Engineer: The target is a two-component system response regulator from a Verrucomicrobiota bacterium, possibly only one domain of it. Target sequence: MKGASNSKPMRRHGGSGGARAIPAPGPVVLHIDDDPNDSELFRAAIQQAQLNFDLQSVNSGEHAIDYLNGSGQYQDRERYPLPSLILLDLKMPRANGLEVLKWIRTKCGSAKVPVVMLSGSELKDDMQSAYAHGADSYVIKPLGFAALVELVKSLNMAWLLPAAACRREAGLPRGA
The binder is a 79-residue minibinder. Its starting sequence: QLEALLEAIYEEFQEIFMEIMEALFEEFEEVEEENGEDNEEVAEEIREGRREFAQIFIELFQAYLRIKERMREEERKRQ
Where does it sit, and how far can the predictions be trusted?

Analyst: Two binder helices lie against the target's helix from about A147 to L161, the neighbouring strand S137 to I140, and loops holding K112 and D136. Helix 1 lays Q14, F17, M18 and F25 on the greasy side, mainly the target's M157 and A158. Helix 2 does more: A54, F57, I58 and F61 pack on the target helix, R51 forms a salt bridge with D136, and the side chain of Q62 hydrogen-bonds to the backbone of Y138 and I140. All of this is computed, not measured: each effect we discuss is read from a structure prediction model's interface score, and nobody knows whether any design really binds.

Engineer: The first round is E29→V/A54→R. E29 has a salt bridge with the target's R168, and A54 sits on the target's A158 and W159. Does the pair damage binding?

Analyst: It does; predicted binding suffers badly, and the starting design remains the running best. The model no longer settles on a dependable placement, so there are no new contacts to read. V29 gives up a charge and R54 adds bulk and charge, but the two can't be separated.

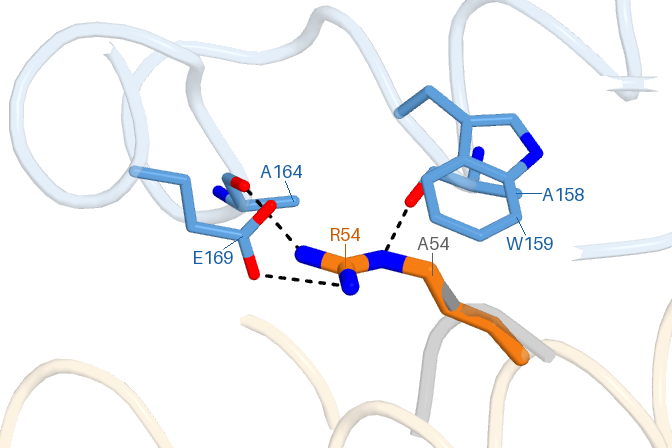
A54→R, with the target's A158, W159, A164 and E169; the old side chain is gray, the new one orange and the target's residues blue. Here and below, any dashes link polar atoms that lie close in one sampled model; a bond that most other predictions lack is treated as absent in the text.

Engineer: Next, Q55→E/Q62→H. Q55 packs on the target's W159, while Q62 holds the Y138 and I140 backbone and touches V139. Does this weaken or strengthen the grip?

Analyst: It weakens it, by a wide margin in the predictions, so the running best stays. Once more the modelled pose is unreliable. Histidine's ring may not replace the hydrogen bonds of glutamine's amide, though E55 changes at the same time and could share the blame.

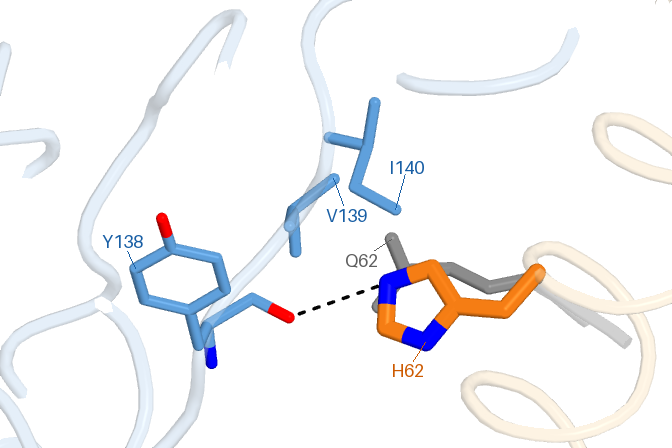
Q62→H, with the target's Y138, V139 and I140.

Engineer: Then F25→L/Q62→Y. F25 rests on the target's A164, and Q62 has the strand contacts you just described. Would this variant outcompete the running best?

Analyst: No, plausibly it would lose, and heavily; nothing is carried forward. The model offers no trustworthy pose. Tyrosine is much bulkier than glutamine and may not fit in its place against the strand, but L25 is also new, so that is only an inference.

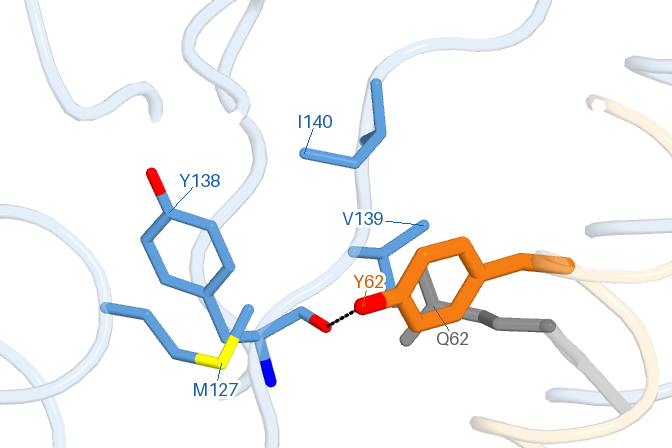
Q62→Y, with the target's M127, Y138, V139 and I140.

Engineer: The next round is E26→D/Q62→L. E26 has no lasting contact with the target, and Q62 is still bonded to the strand backbone. Does the pair damage binding?

Analyst: It does; the predicted loss is large, and the running best is unchanged. No firm placement survives. E26→D is a mild swap at a position without contacts, so suspicion leans towards L62, whose side chain cannot hydrogen-bond at all. Suspicion is not proof, since the two arrive together.

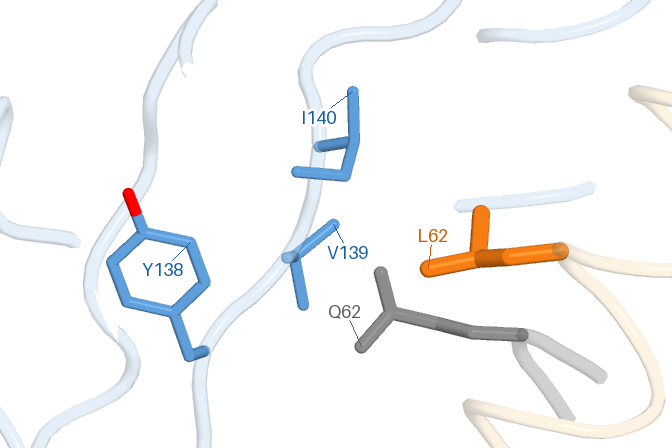
Q62→L, with the target's Y138, V139 and I140.

Engineer: Now E29→D/A54→L. E29 pairs with the target's R168, and A54 lies on A158 and W159. Weaker or stronger?

Analyst: Much weaker, as predicted, and the running best holds. The pose is again too uncertain to interpret. D29 keeps the negative charge on a shorter side chain, and L54 is larger than alanine, but the contacts don't show which one matters.

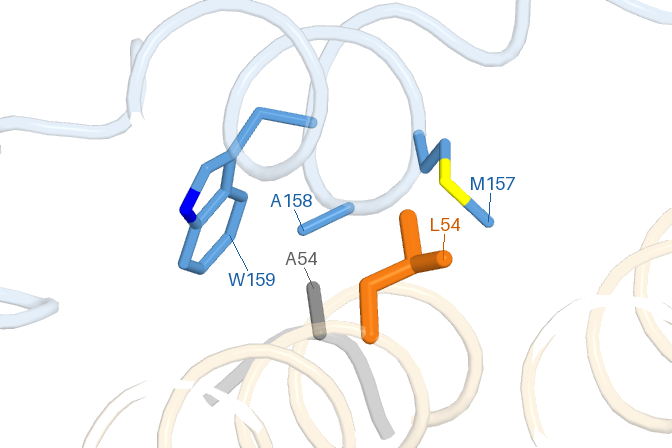
A54→L, laid onto the earlier design's pose, with the target's M157, A158 and W159.

Engineer: Next comes E22→N/F61→L. E22 touches nothing steadily, while F61 packs on the target's E150, L151 and S154. Would this variant outcompete the running best?

Analyst: Plausibly not; it is predicted to be worse, so neither swap is kept. L61 still reaches E150 and L151 but leaves S154, and N22 makes no lasting contact. Elsewhere Q55 leaves W159, I58 leaves L155 and Q62 leaves V139. That wider loosening is the likelier reason, more than position 61 alone.

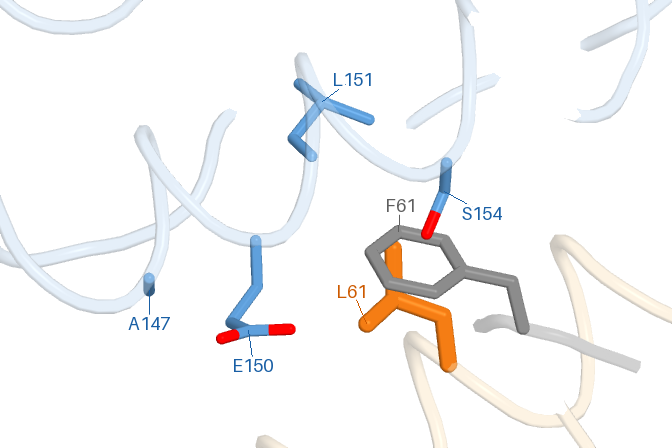
F61→L, with the target's A147, E150, L151 and S154.

Engineer: What about E29→A/Q62→T? It removes the E29 salt bridge to R168 and replaces the glutamine bonded to the strand. Does binding suffer?

Analyst: It does, on the predictions, though less drastically than in the rounds where the pose falls apart. The running best stays. The binder shifts: M18 gains S154, and E22 and F25 gain M157, but Q14 loses M157, Q55 loses W159 and F61 loses L151. A29 touches nothing steadily, and T62 only grazes V139 and L151. Threonine is probably too short to do glutamine's job, with the lost charge at 29 as a rival explanation.

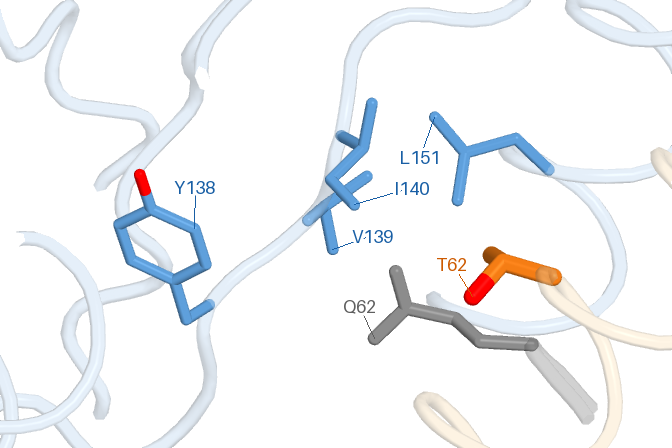
Q62→T, with the target's Y138, V139, I140 and L151.

Engineer: The next round is E22→N/Q55→D. E22 is free of steady contacts, and Q55 packs on the target's W159. Does this weaken or strengthen the grip?

Analyst: It strengthens it, according to the predictions, and both swaps join the running best. D55 leaves W159, hydrogen-bonds to the target's Y131 and S137, and also packs against D136. A short polar side chain seems to suit those two hydroxyl-bearing residues. N22 still touches nothing steadily, so D55 is the likelier source, but it isn't isolated.

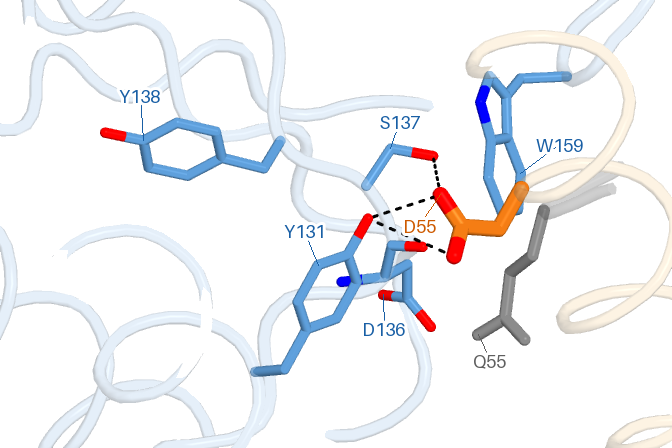
Q55→D, with the target's Y131, D136, S137, Y138 and W159.

Engineer: Now a single swap, F61→A, on that new running best. F61 covers the target's E150, L151 and S154. Would the variant outcompete it?

Analyst: Plausibly not; they look evenly matched in the predictions, so F61 stays. A61 keeps only a faint touch on S154, while F25 picks up C166. That gain may offset part of the loss, but the contacts don't fully explain why removing so large a side chain costs nothing.

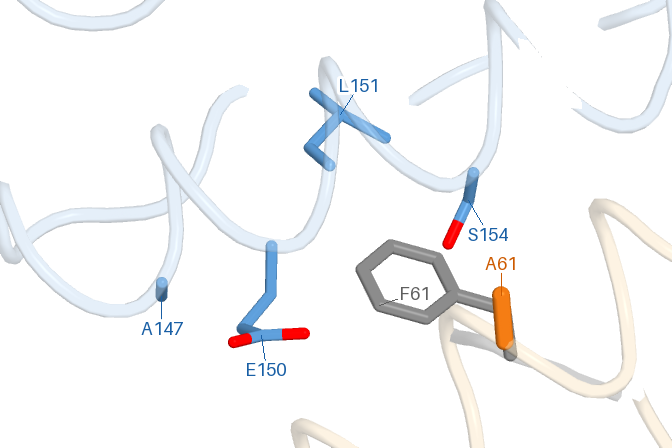
F61→A, with the target's A147, E150, L151 and S154.

Engineer: Next is Q14→D/R66→V. Q14 packs on the target's M157, and R66 has no steady contact. Does this damage binding?

Analyst: It does; the predicted drop is large, and the running best stands. The model cannot place the binder with confidence. Setting a negative charge beside nonpolar M157 is a plausible cause, but V66 comes with it, so the blame can't be assigned.

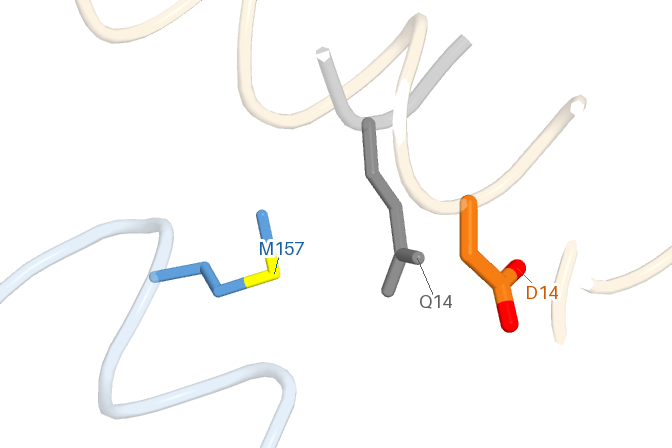
Q14→D, laid onto the earlier design's pose, with the target's M157.

Engineer: Then F25→G/E29→R. In the running best F25 rests on the target's A165, and E29 only grazes R168. Weaker or stronger?

Analyst: Neither; the predicted grip is essentially unchanged, and the swaps are not kept. G25 just brushes A163, and R29 finds no steady partner. The likely reason is that this end of helix 1 has little contact to lose in the current pose.

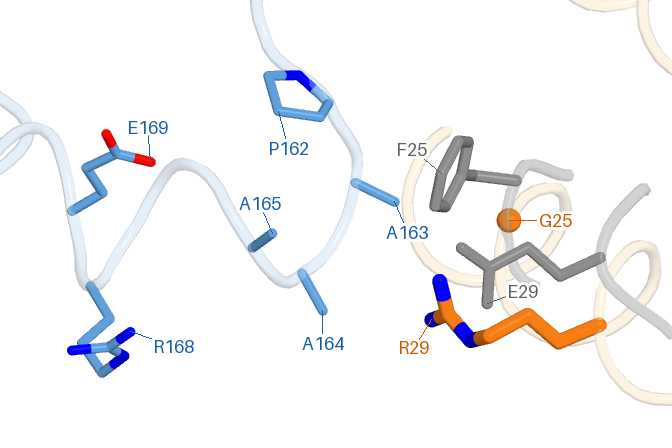
F25→G/E29→R, with the target's P162, A163, A164, A165, R168 and E169.

Engineer: The next round is I58→M alone. I58 packs on the target's S154, L155 and A158. Would this variant outcompete the running best?

Analyst: Yes, plausibly it would; the prediction is better, and M58 is carried forward. It keeps all three contacts and adds W159. Methionine is longer and more flexible than isoleucine while still nonpolar, which probably lets it cover more of this greasy surface. As the only change, it owns the result.

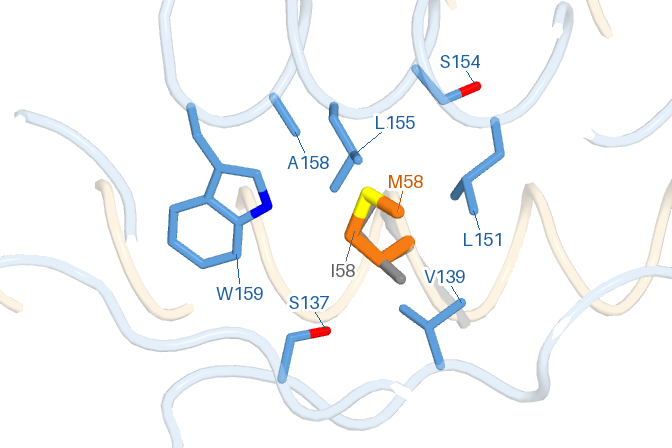
I58→M, with the target's S137, V139, L151, S154, L155, A158 and W159.

Engineer: Now R50→N/F61→I. R50 has no steady contact, and F61 packs on E150, L151 and S154. Does the pair damage binding?

Analyst: It does; predicted binding suffers, and the running best stays. I61 keeps S154 only. L65 gains E150, but Y10 loses a hydrogen bond to S154 and D55 loses D136. Since alanine at 61 is predicted to be harmless, the smaller side chain alone is a poor explanation; the losses elsewhere, or N50, may matter more.

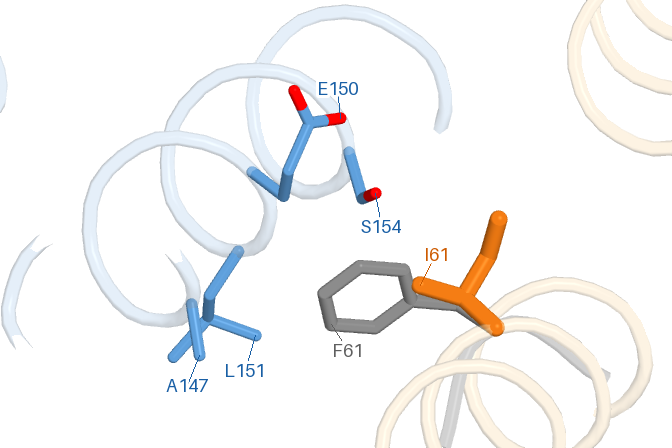
F61→I, with the target's A147, E150, L151 and S154.

Engineer: Next, F17→M/Q62→H. F17 packs on the target's M157 and A158, and Q62 keeps its bonds to the strand backbone. Weaker or stronger?

Analyst: Far weaker in the predictions, with no reliable pose, so the running best is untouched. This is the second pair containing H62 to collapse, which fits the idea that histidine replaces glutamine poorly there. M17 also gives up an aromatic ring, so the case remains open.

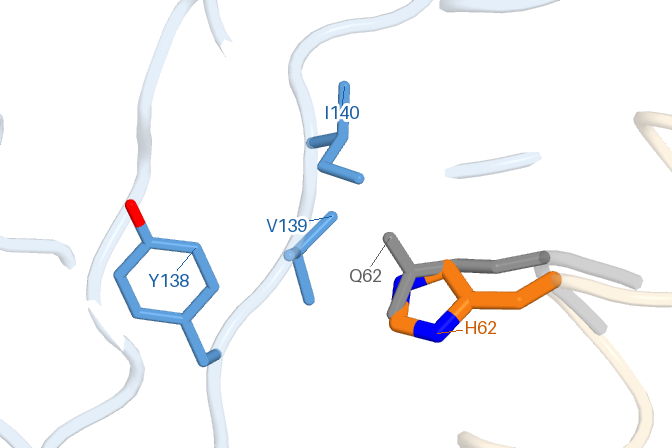
Q62→H, with the target's Y138, V139 and I140.

Engineer: Then R47→N/E59→D. R47 sits near the target's K112, positive beside positive, and E59 barely reaches Y131. Would this variant outcompete the running best?

Analyst: Yes, plausibly; it is predicted to be better, and both swaps are carried forward. Neither N47 nor D59 has a steady contact, while F25 gains P162. Relief of the repulsion between R47 and K112 is a reasonable inference, though D59 can't be ruled out as a contributor.

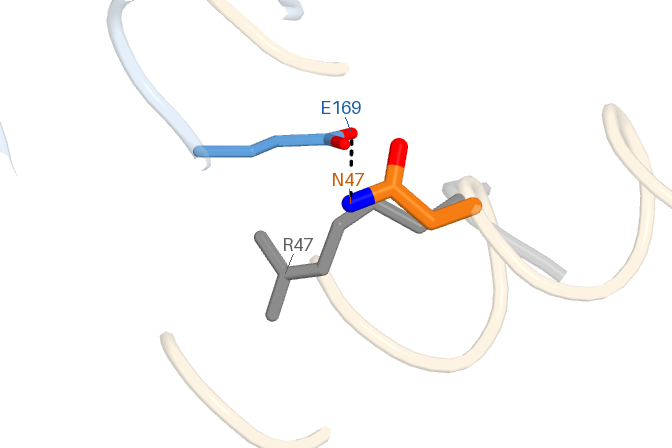
R47→N, with the target's E169.

Engineer: On top of that, N47→I/A54→K. N47 touches nothing steadily, and A54 packs on A158 and W159. Does it damage binding?

Analyst: It doesn't; predicted binding is stable, and the running best stays as it is. K54 keeps both contacts and adds a salt bridge with the target's E169, which I47 also touches. Against that, F25 loses P162, R51 loses W159 and M58 loses A158. Gains and losses probably cancel.

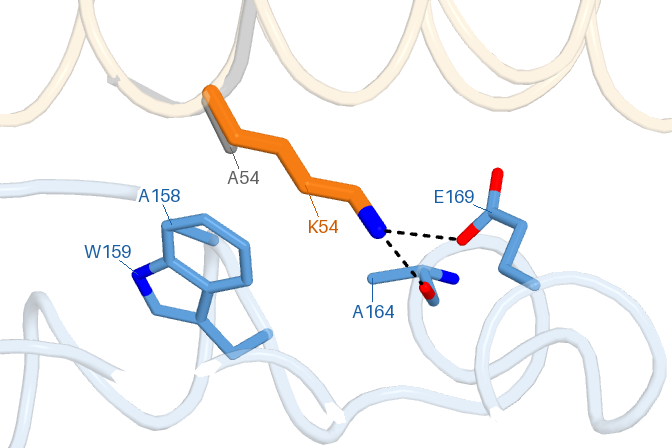
A54→K, with the target's A158, W159, A164 and E169.

Engineer: Now L65→I by itself. L65 packs on the target's A147. Weaker or stronger?

Analyst: Neither, by prediction; the grip hardly changes, and L65 stays. I65 only skims A147, M58 trades A158 for V139, and F25 leaves P162. The two side chains are alike in size and polarity, which probably explains the small effect.

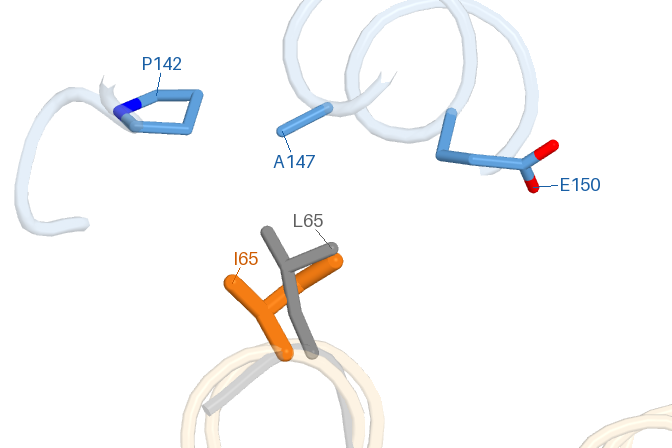
L65→I, with the target's P142, A147 and E150.

Engineer: Next, D55→Y alone. D55 hydrogen-bonds to the target's Y131 and S137 and also packs on D136. Would the tyrosine variant outcompete the running best?

Analyst: No, plausibly it would lose; the prediction is worse, and D55 stays. Y55 packs on Y131 but loses both hydrogen bonds and its contacts with D136 and S137. The small acid's polar contacts appear to be worth more here than an aromatic ring.

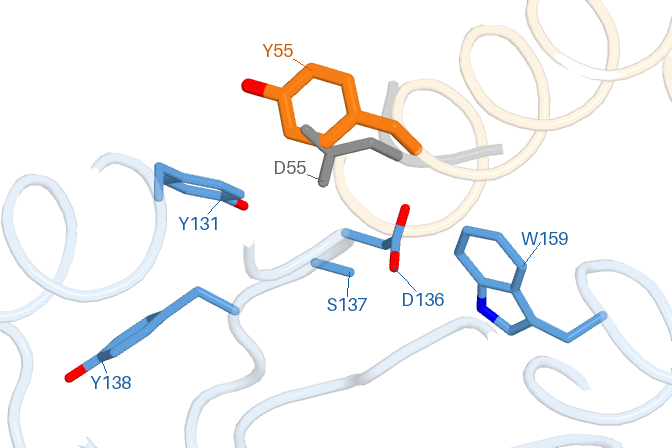
D55→Y, with the target's Y131, D136, S137, Y138 and W159.

Engineer: That was the last round. Which design finishes on top?

Analyst: The one carrying E22→N, R47→N, Q55→D, I58→M and E59→D. It is predicted to be far better than the start, with a confident modelled interface. Final sequence: QLEALLEAIYEEFQEIFMEIMNALFEEFEEVEEENGEDNEEVAEEINEGRREFADIFMDLFQAYLRIKERMREEERKRQ

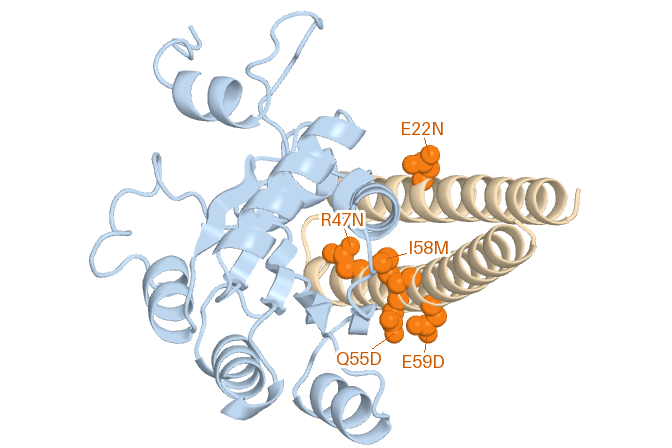
The whole final complex, target pale blue and binder pale orange, with the side chains that differ from the start as orange spheres.

Engineer: So what does this target want from a binder?

Analyst: The predictions favor a greasy face on helix 2 with polar contacts around it. Position 58 wants a long, flexible nonpolar side chain: methionine over the target's S154, L155, A158 and W159 is the clearest gain, because it is tested alone. Position 55 favors a short acid near Y131 and S137. Aspartate arrives there with a second swap, but replacing it with tyrosine alone is predicted to hurt.

Keep glutamine at 62, bonded to the strand backbone. Histidine, tyrosine, leucine and threonine all sit in losing pairs, so the pattern is consistent though never isolated. R51, never varied, pairs with the target's D136 in the final model, and E44 pairs with K112. Near K112, avoid extra positive charge; that lesson rests on a paired swap.

Some positions look forgiving. Alanine at 61 and isoleucine at 65 are each predicted to be neutral alone, although leucine and isoleucine at 61 appear in losing pairs. At 54, lysine is tolerated in a pair while arginine and leucine fall in failed ones, so alanine is the cautious choice. On helix 1, keep F17 and Q14 against M157, since the only pairs that change them collapse. The end near F25 and E29 gives mixed results and matters less clearly.